Fitting a helical minibinder to a YbjN domain

A protein that binds the face of a β-sheet must cover exposed nonpolar side chains while accommodating the charged and polar groups among them, which give up water as the surfaces meet. The target here, a YbjN domain-containing protein from Deinococcus, presents such a mixed surface of strands and neighbouring loops. All structures and outcomes described below come from computation, not measurement.

Target sequence: MNRRIRSFHLTRPAASAAGLLLLSGLSNAVAQTGAATPRPPGTAHRAVMEAARSLGPVKMSTTNSGAPLLTGEMDGLMYGIFFSGCDARGENCEDMRLVSYWDEYPVQALNTWNRTKYVGRAYLDDDGTTLDLWVNLLGGLSTQQIVDVLEWWDVAVNDFSAYLKELK

Starting binder, 68 residues: EEEEELEEIEEIGEEILEENPDISFEDFMDIYLEIVSEILGGSDDEDEDKDFFKKFFLKYKKKKKKQQ

The predicted pose of the binder on its target:
Amino acid sequence: MNRRIRSFHLTRPAASAAGLLLLSGLSNAVAQTGAATPRPPGTAHRAVMEAARSLGPVKMSTTNSGAPLLTGEMDGLMYGIFFSGCDARGENCEDMRLVSYWDEYPVQALNTWNRTKYVGRAYLDDDGTTLDLWVNLLGGLSTQQIVDVLEWWDVAVNDFSAYLKELK
Amino acid sequence: EEEEELEEIEEIGEEILEENPDISFEDFMDIYLEIVSEILGGSDDEDEDKDFFKKFFLKYKKKKKKQQ
């Protein structure tokens, strides 16, 4: 990020005429010029798959639009992971969306979940209830960061499933 | 026309679950996605992908509840 600081200046300050404060100019942040360079590293969908395999069965598939998709289970709860913003090989993805679905539940109960829980958003549409989590992958997540995000999802999806069961 | 293709896809999903009561969720979804691609052809519609995934997710889930 380029920070521009106006130099200087100025007349003598009152009092000790000695002090003149200069705001130093900033060296420019390195701007990525319009060269046709590859996008910054994202996170490989295979790295997410490998981390997910430590938490339960998972399989890589391809959506009809050609994007990578993981389908799996964590502690017996089914989920999917959609990847987007990937390069031409389906790699270096910018985002992923973890998602699971349930039958219809009252929207007020979903709002209560959203107000009281830290991970995952719940909403209702014509086909039922969704819990999802959107994750930024830019910069390339480390293996430990990927595992941690998946473990957050595991906790969230299990807590949500239990919450919904108590509403019946 | 598209409605008929969607009905065919849903019927195939039901048949897969009936013929393979022990199929894993992952295997079911992988097979179903291939069938969707063959019947509808490729597309750029990411929202359609999400809609199909949701419908088949729920179909599998309902089938497994009945098996318990």

The binder meets the site with its second and third helices and the loop between them. Each round applies edits to the baseline, the best design so far, and is judged against it.

1. E26L+K50E changes two binder residues that sit near like charges. Glu26, in helix 2, lies against target Pro57, Val58, Lys59, Thr71 and Gly72, close to Glu73; Lys50, in helix 3, touches target Phe82 near Arg97. The pair is predicted to be harmless but no improvement, and is not kept. Leu26 retains the packing, while Glu50 forms a salt bridge with target Arg97 and a hydrogen bond to Tyr101. These favorable-looking contacts do not explain the lack of gain.

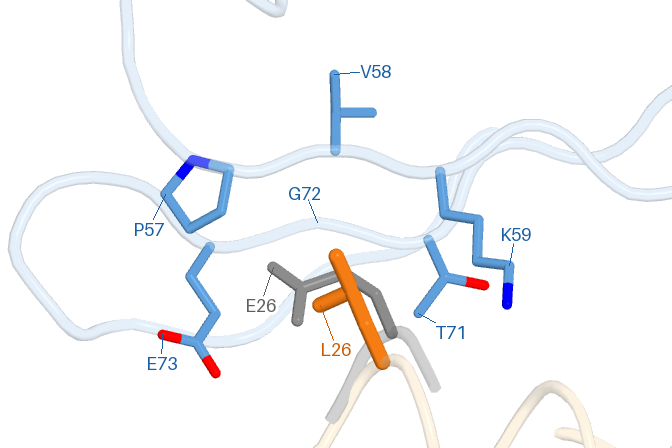
E26L beside target Pro57, Lys59, Thr71 and Glu73, with the old side chain gray, the new one orange and target residues blue. These views use one predicted model apiece and draw its polar contacts as dashes; the text goes by what most predictions agree on, which may be fewer bonds.

2. F25E+D30E alters helix 2, where Phe25 rests on target Thr71 and Met78, and Asp30 pairs with target Lys59 and hydrogen-bonds to Ser61. The variant ranks far worse. Glu30 keeps only the salt bridge. Glu25 reaches the same neighbours as the ring did, but brings a carboxylate against target Met78 and near Glu73. That mismatch is a likely cost, although the edits are not separated.

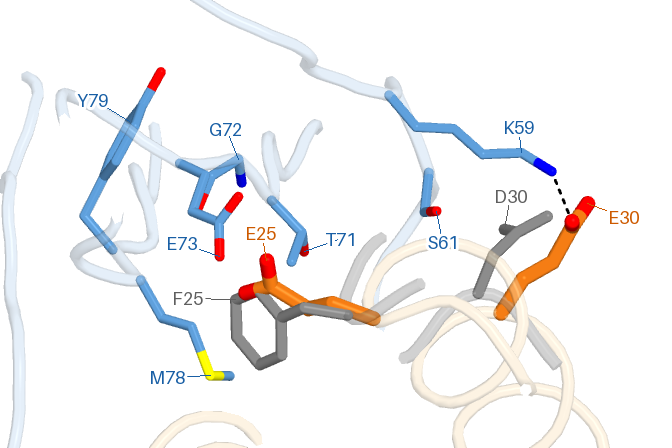
F25E+D30E with target Lys59, Ser61, Thr71, Glu73 and Met78.

3. Y60P+K65Y edits helix 3, where Tyr60 lies on target Met78 and Lys65 grazes target Asp103. The design underperforms severely in silico. No reliable bound arrangement emerges, so new contacts cannot be assigned. Proline lacks the amide hydrogen that a helix needs and may distort this one.

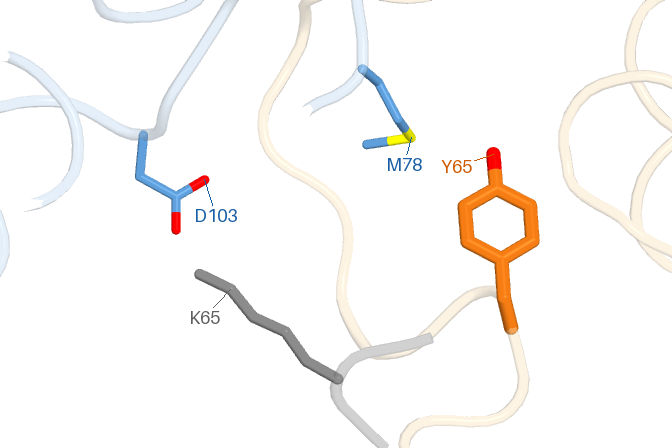
K65Y near target Met78 and Asp103, with the variant laid onto the baseline's pose.

4. D27K+F57D+L58F spans both contact helices. Asp27 forms a salt bridge with target Lys59, Phe57 nestles among target Met78, Tyr79, Ser100 and Tyr101, and Leu58 meets target Tyr101 and Trp102. The combination is predicted to be very harmful, and the binder cannot be placed with confidence. Burying a charge in place of a ring and facing lysine with lysine are both plausible causes.

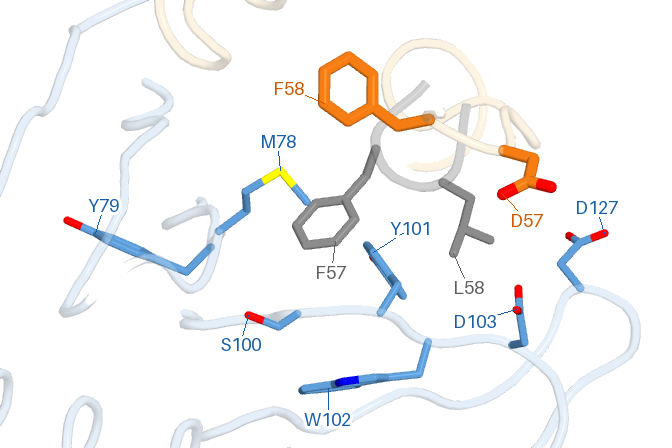
F57D+L58F near target Met78, Tyr101 and Trp102, with the variant laid onto the baseline's pose.

5. F53L+K61R concerns helix 3. Phe53 covers target Leu69, Gly80, Phe82 and Tyr101; Lys61 touches target Met78 and hydrogen-bonds to the Tyr101 backbone. This design ranks far worse. Leu53 no longer reaches target Gly80 or Tyr101, while Arg61 keeps the backbone bond and trades target Met78 for Ser100 and Trp102. A glycine leaves a hollow in a sheet, which a ring probably fills better than leucine, though the arginine may share the blame.

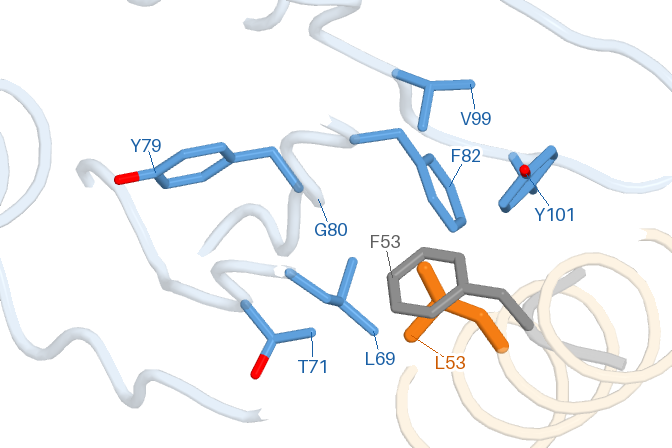
F53L among target Leu69, Gly80, Phe82 and Tyr101.

6. E26L+D44L again replaces Glu26, which lies along target Pro57 to Lys59 near Glu73, along with loop residue Asp44, which brushes target Ser65. The variant outperforms the starting design in silico and becomes the baseline. Leu26 preserves the packing without the like charge, and Leu44 settles against target Asn64, although binder Ser37, Gly41 and Ser43 lose their hydrogen bonds to it. Since E26L brings no gain in round 1, either Leu44 contributes here or K50E masks a benefit there.

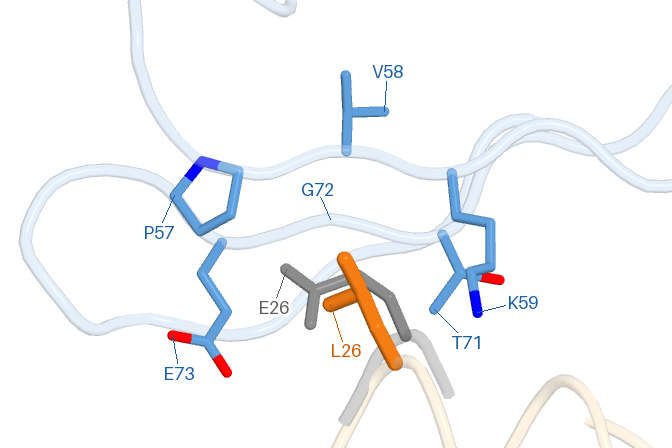
E26L against target Pro57, Val58, Lys59, Thr71 and Gly72.

7. M29I+L40F changes two helix 2 residues: Met29, which contacts target Thr71, and Leu40, which has no lasting partner. The ranking hardly moves, and the baseline stands. Ile29 still meets target Thr71 and Phe40 only skims target Asn64, suggesting that one nonpolar side chain simply stands in for another.

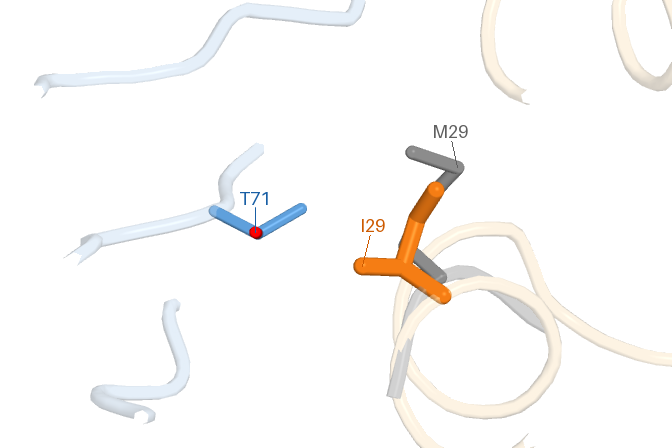
M29I beside target Thr71, with the earlier binder laid onto the new pose.

8. L33Q+D45T+K50Q replaces Leu33, loosely adjacent to target Ser61 through Asn64 and Leu69; loop residue Asp45, at the fringe of target Ser65; and Lys50, on target Phe82. The set is predicted to be harmless, without earning adoption. Gln33 and Thr45 remain marginal. Gln50 adds a hydrogen bond to target Arg97, perhaps offset by the loss of the bond between binder Asp30 and target Ser61.

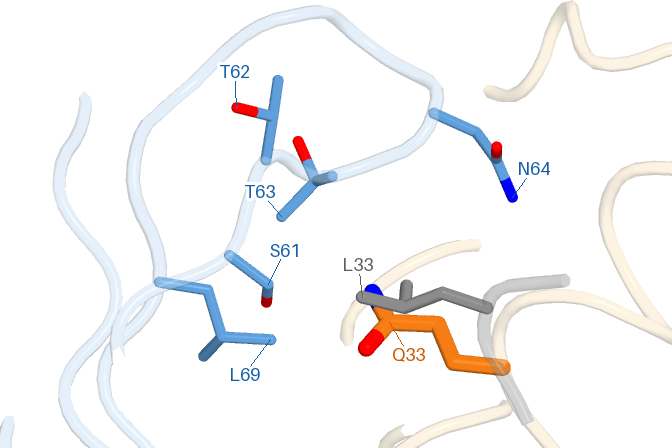
L33Q alongside target Ser61 through Asn64 and Leu69.

9. L26A+D30E+L33Q runs along helix 2. Leu26 fills the patch around target Pro57, Lys59 and Thr71, Asp30 engages target Lys59 and Ser61, and Leu33 makes glancing contacts around target Thr62. The result ranks worse. Ala26 reaches only target Lys59 and Glu30 keeps only its salt bridge, while Gln33 gains hydrogen bonds to target Ser61, Thr62 and Asn64. These apparently fail to repay the lost packing.

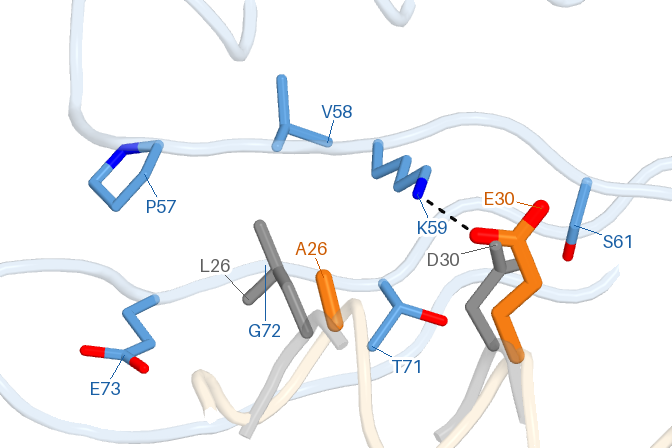
L26A+D30E with target Pro57, Lys59, Ser61 and Thr71.

10. L44Q+F57H exchanges the loop leucine lying on target Asn64 and the helix 3 ring seated among target Met78, Tyr79, Ser100 and Tyr101. In silico, the pair underperforms. Gln44 leaves target Asn64 for a faint contact with Ser65, and His57 loses target Tyr79. Both edits make a nonpolar contact residue more polar, and either could account for the decline.

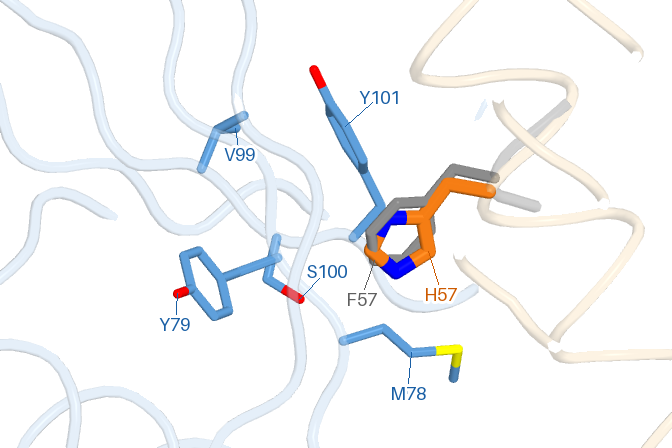
F57H among target Met78, Tyr79, Ser100 and Tyr101.

11. Y32L+V36L+K50Q alters Tyr32 and Val36 in helix 2, which lightly touch target Leu69 and Asn64 respectively, and Lys50, on target Phe82. The combination is predicted to be helpful and becomes the baseline. Leu32 has no steady partner, but Leu36 lies against target Asn64, which now hydrogen-bonds to the binder backbone at Leu36, Gly42, Ser43 and Leu44. Gln50 bonds to target Arg97. Because K50Q brings no gain in round 8, the closer fit around target Asn64 is an attractive explanation, though no edit is isolated.

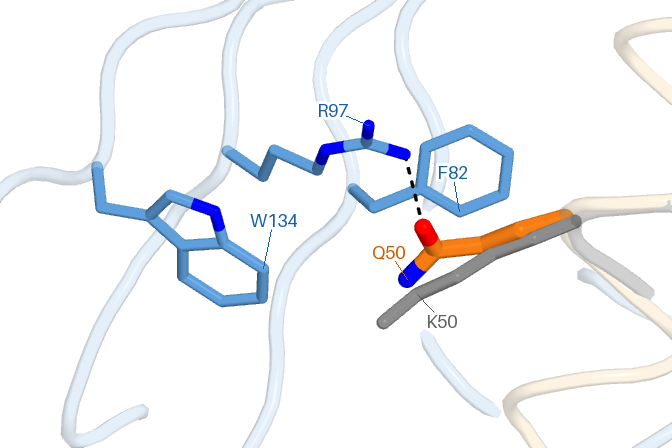
K50Q with target Phe82, Arg97 and Trp134.

12. L33Q+S37M+K62R involves peripheral residues: Leu33 skirts target Ser61 through Thr63 and Leu69, Ser37 grazes target Asn64, and Lys62 in helix 3 has no regular contact. The variant ranks level with the baseline and is set aside. Gln33 now meets target Leu69, Met37 meets target Asn64, and Arg62 pairs with target Asp103 and bonds to the Asp127 backbone. Binder Asp30 loses its bond to target Ser61. The added contacts may gain little over contact with water.

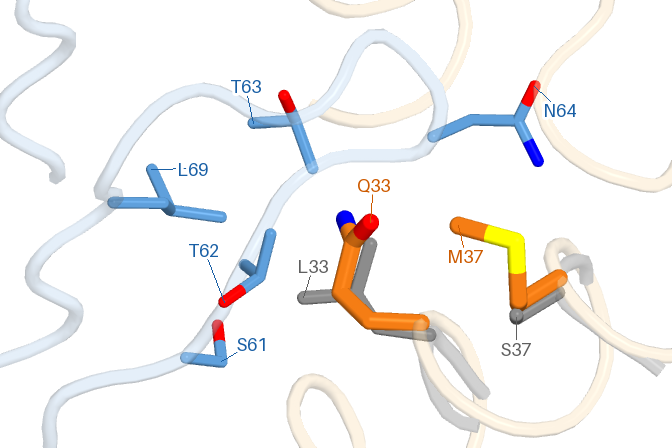
L33Q+S37M near target Ser61, Thr63, Asn64 and Leu69.

13. D30E+S43T+D45T lengthens Asp30, the partner of target Lys59 and Ser61, and edits the loop, where the Ser43 backbone bonds to target Asn64 and Asp45 brushes target Ser65. These edits are predicted to be harmless, and the baseline is unchanged. Glu30 retains just the salt bridge, and both threonines behave like their predecessors. A backbone bond presumably tolerates so modest a side-chain change.

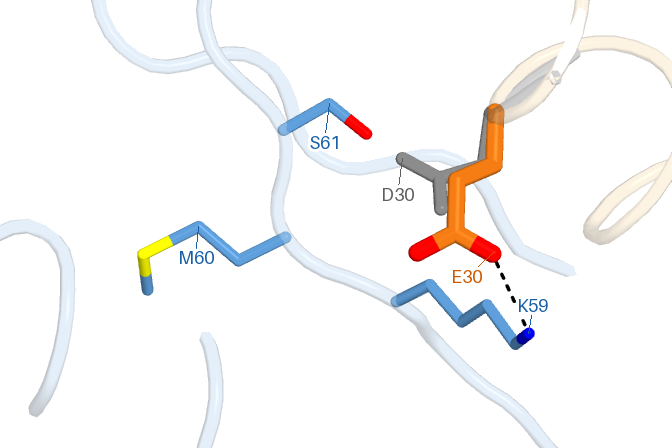
D30E beside target Lys59, Met60 and Ser61.

14. M29I+D30E+E34Q stays within helix 2, changing Met29 on target Thr71, Asp30 at target Lys59 and Ser61, and the unengaged Glu34. No clear difference appears in silico, so none is kept. Ile29 holds its contact, Glu30 holds the salt bridge, and Gln34 stays free. The repeated tolerance of D30E suggests that its companion edits cause the losses in rounds 2 and 9.

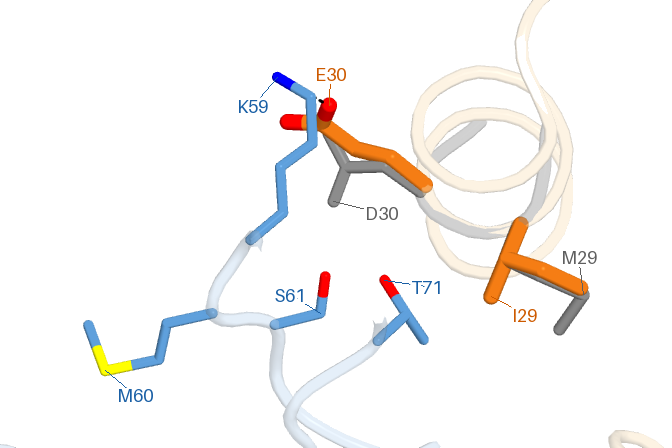
M29I+D30E with target Lys59, Ser61 and Thr71.

15. D27Y+D45L+Y60K replaces Asp27, paired with target Lys59; Asp45, just within reach of target Ser65; and Tyr60, resting on target Met78. The design ranks worse. Tyr27 finds no stable partner, Leu45 stays marginal, and Lys60 still contacts target Met78. The missing salt bridge, poorer cover for the methionine, or both may be responsible.

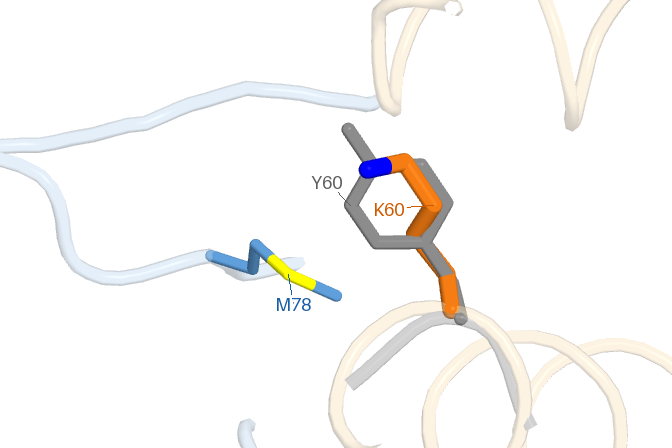
Y60K beside target Met78.

16. D30E+E46P changes Asp30, at target Lys59 and Ser61, and Glu46, which hydrogen-bonds to target Asn2 from the start of helix 3. The variant ranks about the same and is not adopted. Glu30 keeps the salt bridge, while Pro46 gives up the hydrogen bond and only skims target Ser65. Proline is generally tolerated in a helix's first turn, which may explain the contrast with round 3.

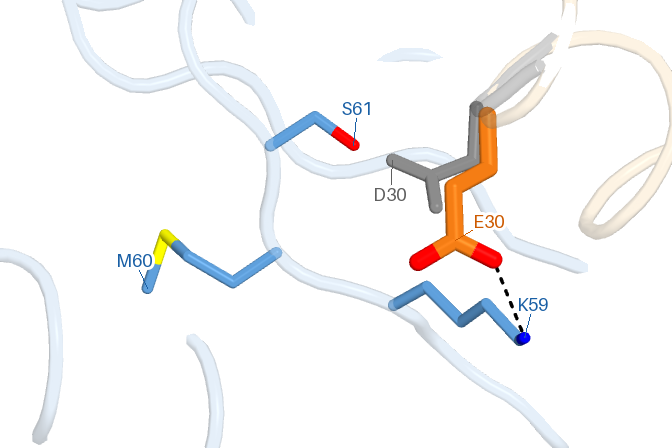
D30E facing target Lys59, Met60 and Ser61.

The best design is the baseline from round 11, carrying E26L+Y32L+V36L+D44L+K50Q. It ranks far better than the starting design, and its interface is predicted with confidence.

Final binder: EEEEELEEIEEIGEEILEENPDISFLDFMDILLEILSEILGGSLDEDEDQDFFKKFFLKYKKKKKKQQ

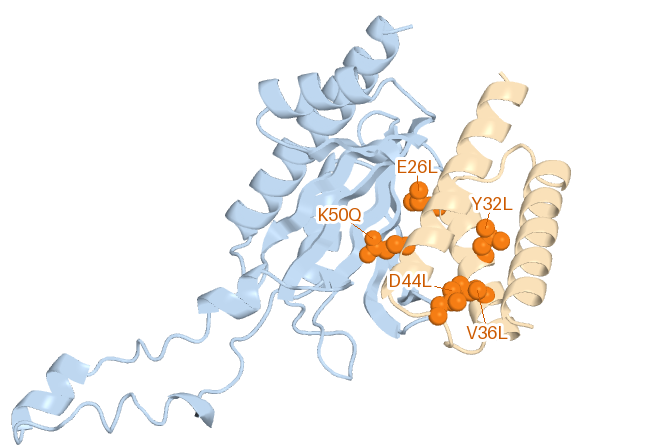
The whole final complex, with the target pale blue, the binder pale orange and side chains that differ from the start as orange spheres.

Because every round combines edits, the preferences of single positions are inferences. The predictions favor an aromatic core on the binder: Phe53 over target Gly80 and its neighbours, Phe57 between target Met78 and Tyr101, and Phe25 and Tyr60 against target Met78, with Leu58 alongside. They also favor leucine at binder position 26, on the patch around target Pro57 and Thr71, and at positions 36 and 44, flanking target Asn64 while the binder's backbone hydrogen-bonds to it.

Around this core, the favored designs keep complementary polar groups. Acids at binder positions 27 and 30 face target Lys59, with either aspartate or glutamate serving at 30, and Gln50 bonds to target Arg97. Binder Asp49 bonds to target Thr63 through Ser65, and binder Lys54 pairs with target Asp125 and Asp127, though neither position is tested. Binder positions 29, 33 and 45 appear tolerant, and extra peripheral contacts alone bring no predicted gain. The predictions disfavor designs that put acids in place of core rings, shrink residue 26 or 53, make residues 44 and 57 more polar, remove the acid at 27, or place proline in the interior of helix 3.